# Editing a nanobody against an archaeal Roadblock protein

The target is a Roadblock/LAMTOR2 domain-containing protein from Archaea, and the binder is a nanobody (VHH) of 117 residues.

Target sequence: MQFGSDLGITNDDIEKISPQITFITSNADIEAIALVSQEGYQIAFSALPQYQVDGDQFCGLASALLMTGRSTIQTLFQEDLSEIIVRAQDGYIVITNAGRLVIVCAGTEIDTLMKTVKVTRIAAKNLFKIFEGR

Starting nanobody: EVQLVESGGGLVQTGGSLRLSCTASGSISSFNSMGWYRQVPGTQYELVAGITRRGSIYYEDSVKGRFTISRDNAKNTLYLQMNSLKPEDTGMYYCAGFSLGGFQHSWGQGTQVTVSS

Computed backbone of the complex, before any changes:
């Protein structure tokens, strides 16, 4: 795994991450999902074929939000960022800190936002637990 | 994993109709979306129509109003009703399912549609 070796993510780590990604995609109605490092580097990207978005652009935008959101929360509250929610009338992005990595979900149906948030929080909690002390 | 088998292709005259079916070996609700693709010889694959798990539907502009995608989750079957067919609709039609978590499509073998003048 190219990003895994550069980012310290092994094939064994991917096997632990994969079930949580499947949990999200099975239980949330989203158009795209990405995994990025805490530094904002793309680890993985997947999007529905009809949701024609460039993966590099998607992850770059998410990384910019992540860096700004983390700085904001650290400056104001001296705490770790938990999640960022950006919503429009007919679209959203949810960025969720999962410890070892950051989960990015995007959807085009606003009534699916809260389920996406809840499902992603569960996956993030599980990943924190799986990678505890790593 | 889930295998997809298309049927319903054939030879039809301009203005005619065909109904394509795609039967899955497992639950089609496991896909985040499904769709019909076509390939005219010498061209790239084109997403003709798609449907998400929630039922949001996409059509390529050239088929809007003439083609209707639908599905029956209980029968694990995806359909494409093709009306007012034109010679330009000639091609190999493929059923595909997409899994976001698997980062890949599952493809059928294809069914030929030929529209004669």
């Amino acid at each position: 795994m190219q990003f895994g070796s550069d980012l310290g993510i092994t094939n064994d780590d991917i096997e632990k991450i994969s079930p949580q990604i499947t949990f999200i995609t099975s239980n949330a109605d989203i158009e795209a999902i990405a995994l990025v490092s805490q530094e904002g580097y793309q680890i993985a990207f997947s999007a529905l074929p009809q949701y024609q978005v460039d993966g590099d652009q998607f992850c770059g935008l998410a990384s910019a939000l992540l860096m700004t959101g983390r700085s904001t929360i650290q400056t104001l509250f001296q705490e770790d960022l938990s999640e960022i929610i950006v919503r429009a009338q007919d679209g959203y992005i949810v960025i969720t800190n999962a410890g070892r990595l950051v989960i990015v979900c995007a959807g085009t149906e606003i009534d699916t936002l809260m389920k996406t948030v809840k499902v992603t929080r569960i996956a993030a909690k599980n990943l924190f637990k799986i990678f505890e002390g790593r | 994993e889930v295998q997809l088998v298309e049927s319903g292709g054939g030879l039809v005259q301009t203005g005619g109709s065909l109904r394509l079916s795609c039967t899955a070996s497992g639950s089609i609700s496991s896909f985040n979306s499904m769709g019909w693709y076509r390939q005219v010889p010498g061209t790239q694959y084109e997403l003709v129509a798609g449907i998400t798990r929630r039922g949001s539907i996409y059509y390529e502009d050239s088929v809007k109003g003439r083609f209707t995608i639908s599905r029956d989750n209980a029968k694990n079957t995806l359909y494409l009703q093709m009306n007012s067919l034109k010679p330009e609709d000639t091609g190999m039609y493929y059923c595909a399912g997409f899994s976001l978590g698997g980062f890949q499509h599952s493809w059928g073998q294809g069914t030929q549609v030929t529209v004669s003048s």

The site on the target includes a helix bearing I21, T22 and T25, a strand and loop running from F45 to Q50, and the acidic residues D29, E31, E109 and D111. Numbering is sequential along each chain and follows no antibody scheme.

Every structure and binding effect described here is computed, not measured. Each variant is made from, and compared with, the best design so far, called the template.

## 1. Y58L

What happens when Y58L puts leucine in place of a CDR2 tyrosine?

Result: The variant is predicted to bind worse. Both side chains rest against target Q50, and binder S33 gains a hydrogen bond to that residue. Tyrosine's broad ring may suit the glutamine better than a branched side chain does.

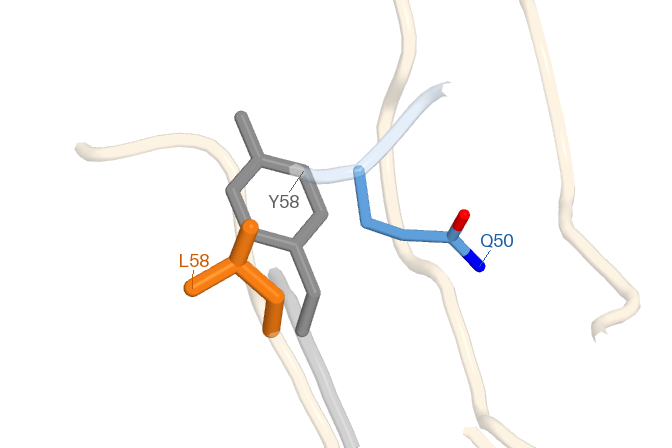
Y58L beside target Q50, with the old side chain in gray, the new one in orange and target residues in blue. These views use one predicted model apiece and draw its polar contacts as dashes; the description keeps to bonds found in a majority of the models.

## 2. S56R, G101D and G102L

How does S56R in CDR2 fare alongside G101D and G102L in CDR3?

Result: The modelled interface improves, and this variant becomes the template. Binder G101 only grazed target I21 and T25, whereas D101 lies against I21, T22 and T25, hydrogen-bonds to T22 and pairs its backbone with that of target M1. Binder position 56 switches its hydrogen bond from target E109 to T108, and the new L102 brushes target M1. The fuller contact with the helix is a plausible cause, but no edit is tested alone.

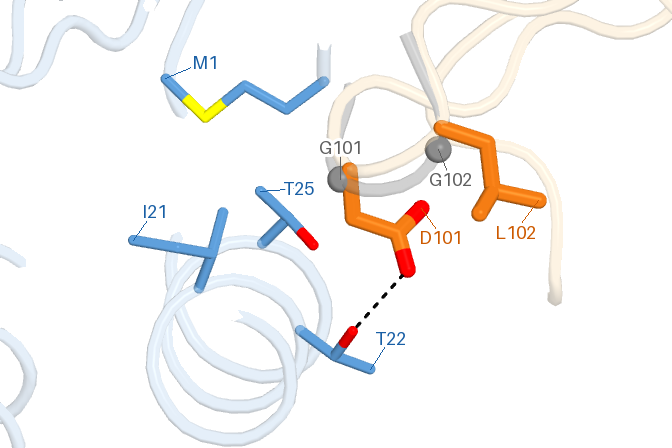
G101D and G102L with target M1, I21, T22 and T25.

## 3. R56E

What does reversing a CDR2 charge with R56E do?

Result: The edit is expected to reduce affinity greatly. The hydrogen bond to target T108 disappears, and the glutamate sits near target E31 and E109, which probably repel it. Binder D101 also loses its backbone bond to target M1. New contacts from binder F103 to target M1, A44 and F45 do not compensate.

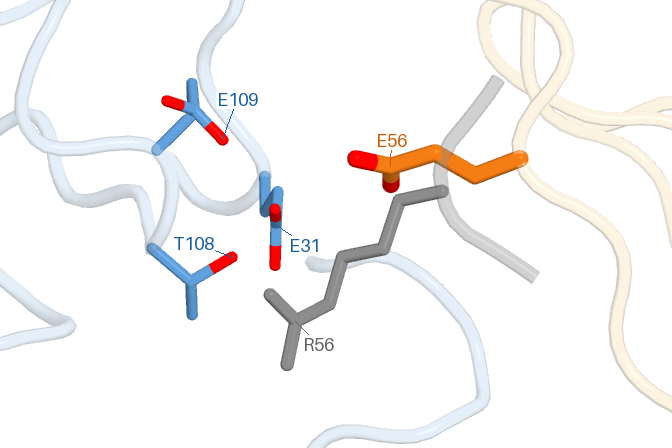
R56E with target E31, T108 and E109.

## 4. S33D, R54Y and L100Y

What if S33D, R54Y and L100Y alter all three CDRs at once?

Result: This variant is far less likely to bind, by the model. In the template, binder S33 touches target L48, binder R54 forms salt bridges with target E109 and D111, and binder L100 nestles between the target's helix and strand. The variant cannot be placed reliably on the target, so its contacts cannot show which edit is responsible.

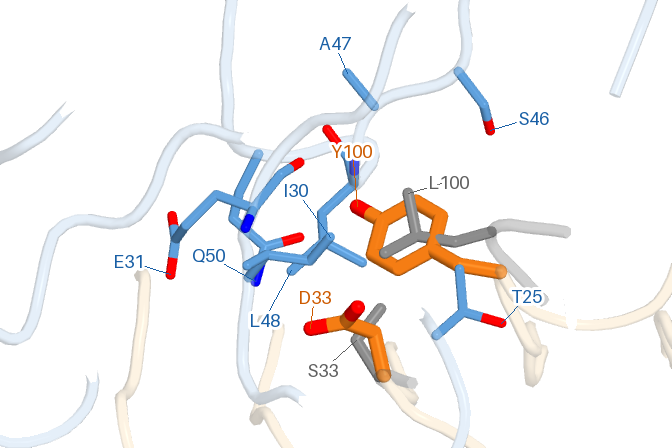
L100Y and S33D, overlaid on the template's pose, with target T25, I30, E31, S46, A47, L48 and Q50.

## 5. L100Y

How does the CDR3 edit L100Y behave by itself?

Result: It ranks much worse. Leucine contacts target T25, I30 and S46 through L48, with a backbone hydrogen bond to S46. Tyrosine keeps much of that packing, reaches target I33 and bonds to the backbone of I30 and E31, but gives up the S46 bond. Binder D101 loses its hold on target M1 and T25, and binder R53 leaves target S26. The larger ring seems to fit only at its neighbors' expense.

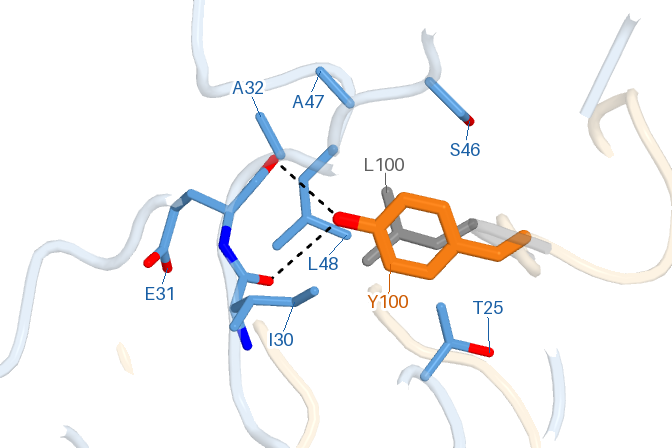
L100Y with target T25, I30, E31, A32, S46, A47 and L48.

## 6. R54H

What follows when R54H brings histidine into CDR2?

Result: The modelled interface deteriorates. Arginine forms salt bridges with target E109 and D111 and touches D29 and T112, while histidine contacts and hydrogen-bonds to D29 alone. Next door, binder R53 loses its salt bridge to target D29 and moves a hydrogen bond from the backbone of target A28 to that of S26. This acidic patch appears to prefer a long, positive side chain.

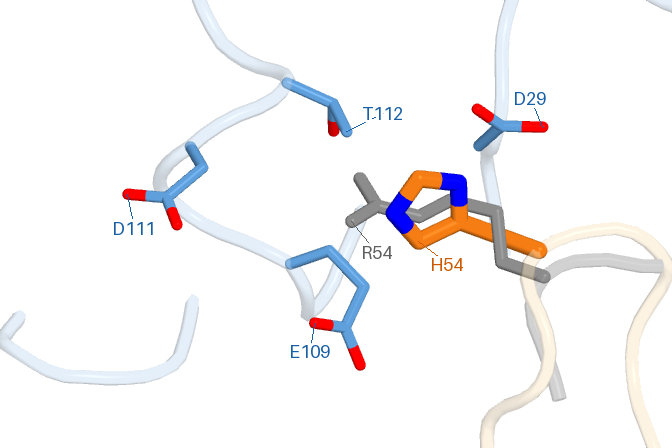
R54H with target D29, E109, D111 and T112.

## 7. S33V, Y58S and D101Y

What is the joint effect of S33V, Y58S and D101Y, one in each CDR?

Result: The variant is predicted to bind much worse. The original residues meet target L48, Q50 and the helix around T22, respectively. No dependable binding arrangement emerges for their replacements, so the cause remains unresolved.

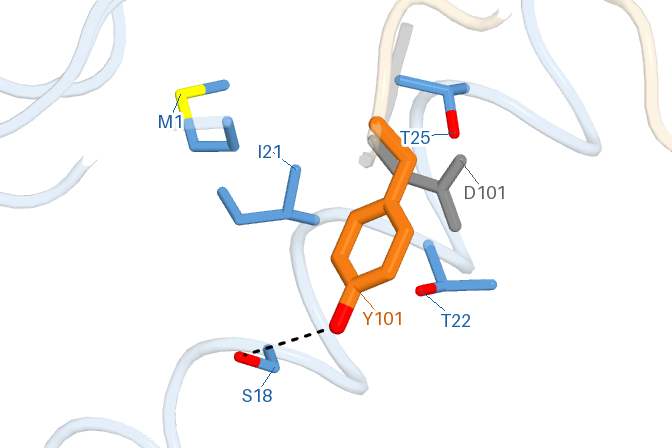
D101Y with target M1, S18, I21, T22 and T25.

## 8. R54G, Y58S and S99Q

How do R54G and Y58S in CDR2 combine with S99Q in CDR3?

Result: Together they are expected to reduce affinity. Binder G54 has no salt bridges and only skims target D29, while binder S58 scarcely reaches target Q50. Binder position 99 makes no lasting contact before or after. Elsewhere, binder T52 and L100 gain contacts with target L48 and E31, respectively, and binder L47 leaves target P49. Trimming the CDR2 side chains is the likeliest cost.

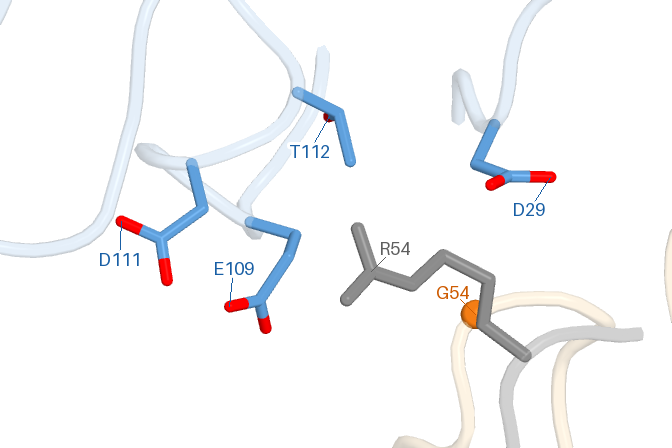
R54G with target D29, E109, D111 and T112.

## 9. Y58T, L100A and F103Y

What comes of Y58T in CDR2 with L100A and F103Y in CDR3?

Result: Binding becomes far less likely, by the model. The template's Y58 and F103 touch target Q50 and S46, respectively, and its L100 fills the space between target T25 and L48. Alanine could leave that space hollow, but the variant's placement is too uncertain to confirm this or to separate the edits.

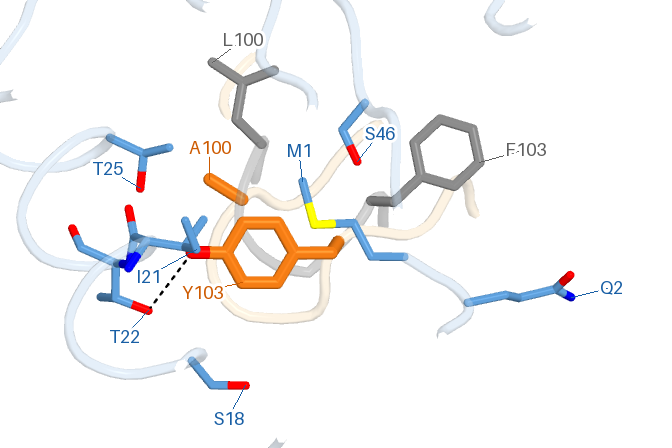
F103Y and L100A with target M1, Q2, S18, I21, T22, T25 and S46.

## 10. Y58V, D101Q and L102R

Where does a variant with Y58V in CDR2 and D101Q and L102R in CDR3 stand?

Result: It ranks far worse than the template. Binder V58 still meets target Q50, but binder Q101 merely leans on target T22, without the hydrogen bonds to M1 and T22 or the packing against I21 and T25. Binder R102 finds no stable partner, and binder L47 loses target P49. The reduced helix contact probably contributes, though the other edits may too.

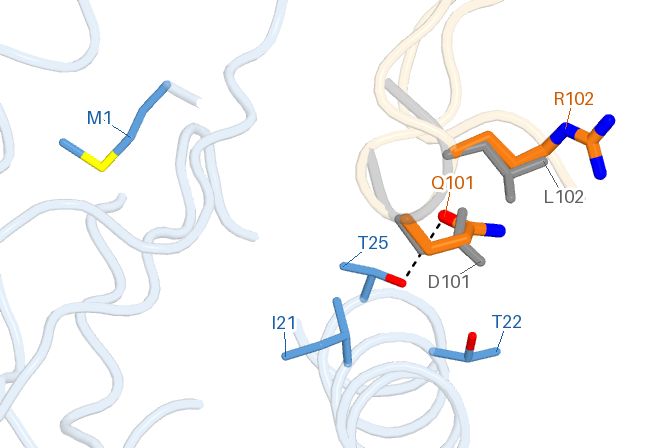
D101Q and L102R with target M1, I21, T22 and T25.

## 11. R53S, Y58D and F98L

What do R53S and Y58D in CDR2 do together with F98L in CDR3?

Result: The modelled interface deteriorates sharply. Binder S53 lacks arginine's salt bridge to target D29 and its bonds to the backbone of T25 and A28. Binder L98 keeps target L48 but loses A47 and P49, and binder N32 no longer bonds to target T25. These losses apparently outweigh gains such as a hydrogen bond from binder D58 to target Q50.

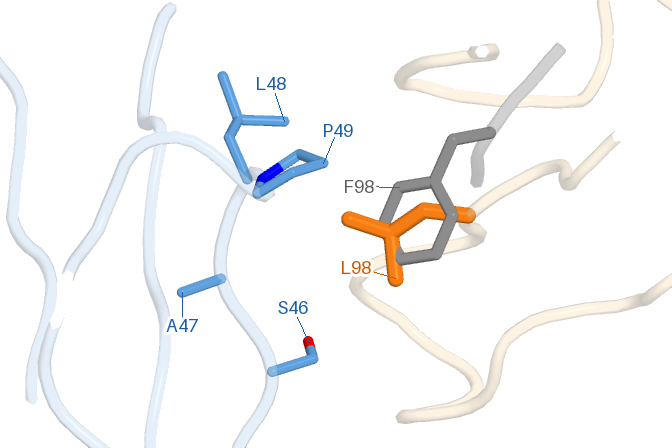
F98L with target S46, A47, L48 and P49.

## 12. F103N

What happens when F103N exchanges a CDR3 ring for a small amide?

Result: The variant is predicted to bind better and becomes the template. Phenylalanine simply rests against target S46, whereas asparagine keeps that contact and adds a hydrogen bond. Binder L100 also gains contact with target I33. A small polar partner seems to suit this serine better than a hydrophobic ring.

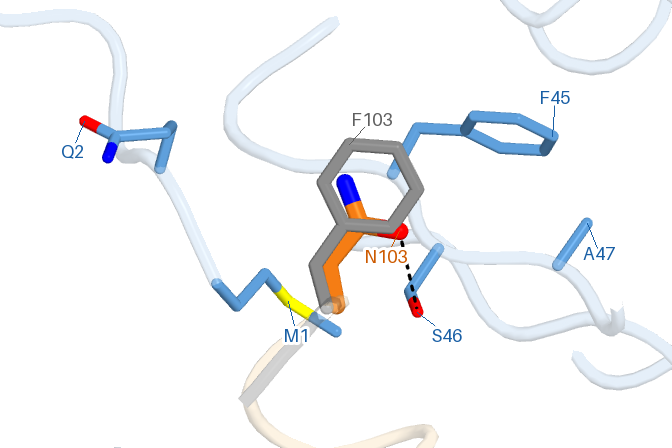
F103N with target M1, Q2, F45, S46 and A47.

## 13. N32L, T52P and R54T

How does the template respond to N32L in CDR1 plus T52P and R54T in CDR2?

Result: These edits are expected to reduce affinity severely, and no trustworthy complex emerges. In the template, binder N32 bonds to the backbone of target T25, and binder T52 lightly touches target E31, L48 and Q50. Leucine has no polar side chain, proline may distort CDR2, and threonine cannot replace the salt bridges of binder R54. Any of these could matter.

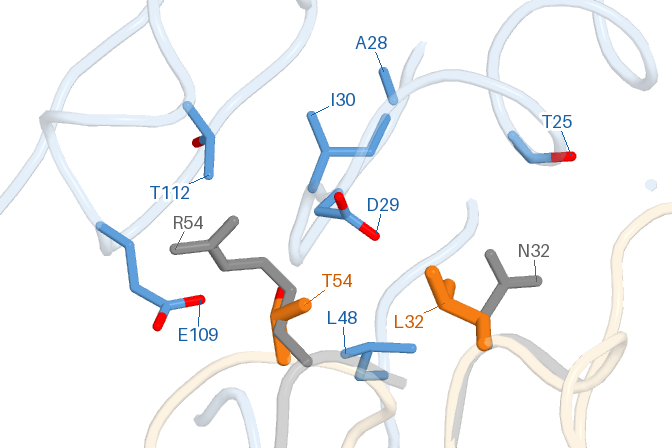
R54T and N32L, overlaid on the template's pose, with target T25, A28, D29, I30, L48, E109 and T112.

## 14. D101E

What does lengthening a CDR3 acid with D101E do?

Result: The variant ranks worse. Glutamate keeps the backbone bond to target M1, but hydrogen-bonds to T25 instead of T22 and stops touching I21 and T22. Binder R53 loses its salt bridge to target D29, although binder R56 gains one to target E31. Since the charge is unchanged, aspartate's shorter reach probably fits the helix better.

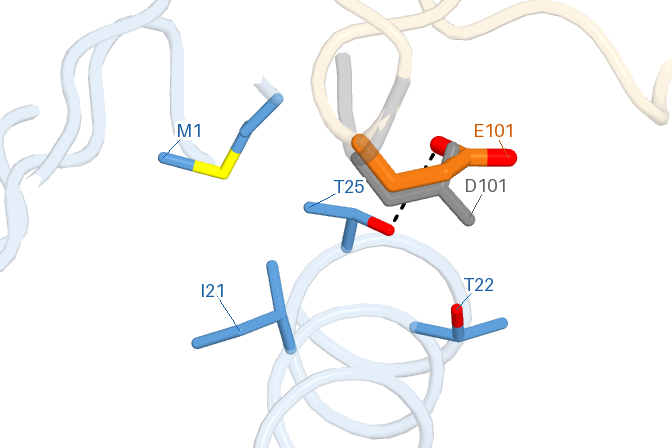
D101E with target M1, I21, T22 and T25.

## 15. D101Y

And what if D101Y alone places a ring at that position?

Result: By the model, the variant is less likely to bind. Tyrosine retains the backbone bond to target M1 and the contact with I21, and it hydrogen-bonds to target S18, but it leaves T22 and T25. Binder L102 loses its own backbone bond to target M1, and binder L100 loses target I33. Reaching along the helix seems a poor trade for the bond to target T22.

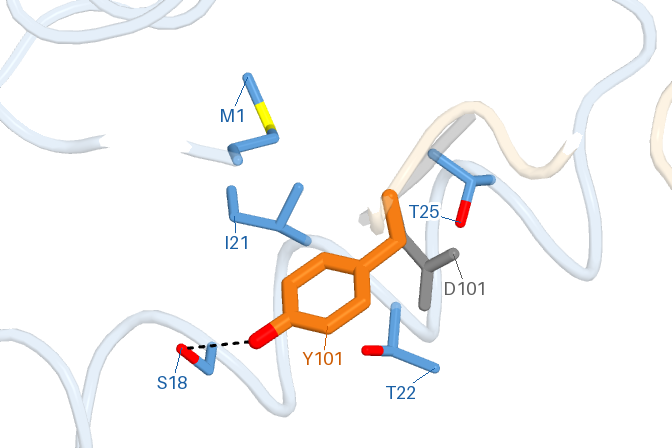
D101Y with target M1, S18, I21, T22 and T25.

## 16. F98L

How does the CDR3 edit F98L fare on its own?

Result: It is predicted to bind much worse. Phenylalanine spans target A47, L48 and P49, while leucine covers only L48 and P49. Binder N103 also loses its bond and packing with target S46, and binder L100 loses target I33. The ring may both cover the target and brace the rest of CDR3.

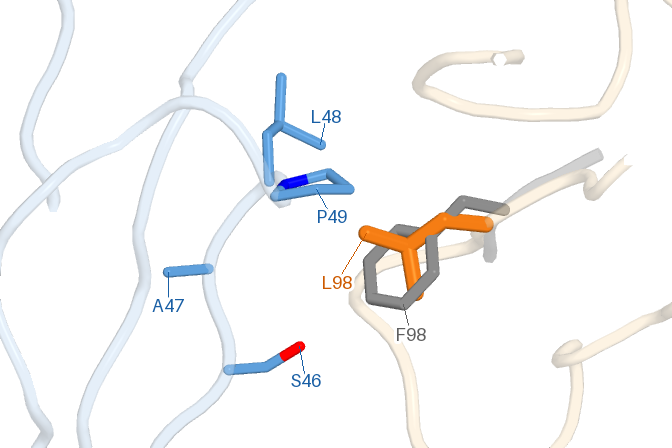
F98L with target S46, A47, L48 and P49.

## 17. R54G, Y58S and N103M

What results from pairing R54G and Y58S in CDR2 with N103M in CDR3?

Result: The modelled interface deteriorates. Binder G54 gives up the salt bridges to target E109 and D111, and binder S58 hardly meets target Q50. Binder M103 touches target M1 and S46 without asparagine's hydrogen bond. A new salt bridge from binder R56 to target E31 apparently cannot offset these losses, whose separate costs are unknown.

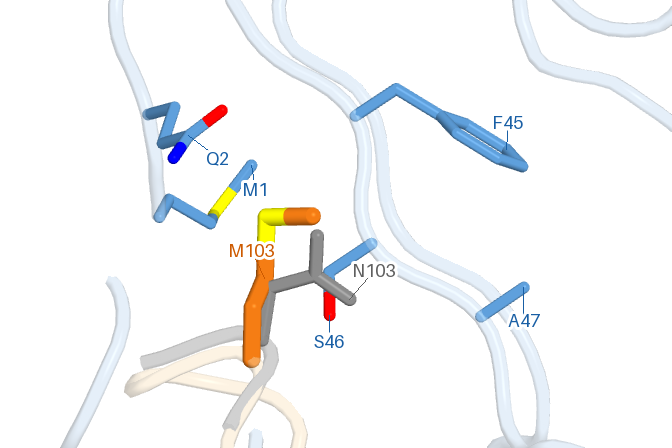
N103M with target M1, Q2, F45, S46 and A47.

## Which design ranks best?

Variant 12 does. It carries S56R, G101D, G102L and F103N, has a confidently modelled interface, and is predicted to bind far better than the starting nanobody.

Final sequence: EVQLVESGGGLVQTGGSLRLSCTASGSISSFNSMGWYRQVPGTQYELVAGITRRGRIYYEDSVKGRFTISRDNAKNTLYLQMNSLKPEDTGMYYCAGFSLDLNQHSWGQGTQVTVSS

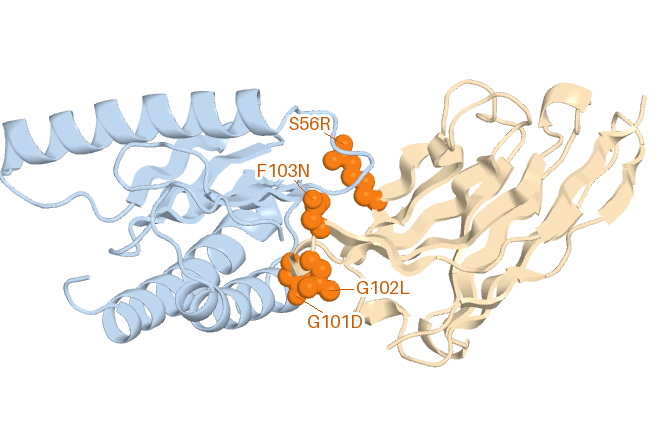
The whole final complex, with the target in pale blue, the binder in pale orange and side chains that differ from the start as orange spheres.

## What does this target want from a binder?

The predictions favor a positive CDR2 facing the target's acidic residues. Binder R53 pairs with target D29, binder R54 with target E109 and D111, and binder R56 bonds to target T108. The favored design also keeps binder Y58 against target Q50 and binder N32 bonded to the backbone of target T25.

In CDR3, they favor phenylalanine at 98 across target A47 to P49 and leucine at 100 between the helix and strand. Short polar side chains complete the fit: aspartate at 101 for target T22, and asparagine at 103 for target S46.

Single edits argue most strongly against glutamate at binder position 56, leucine at 98 and tyrosine at 100. The predictions also disfavor histidine at 54, leucine at 58 and the longer side chains tried at 101, even where a replacement brings a hydrogen bond of its own.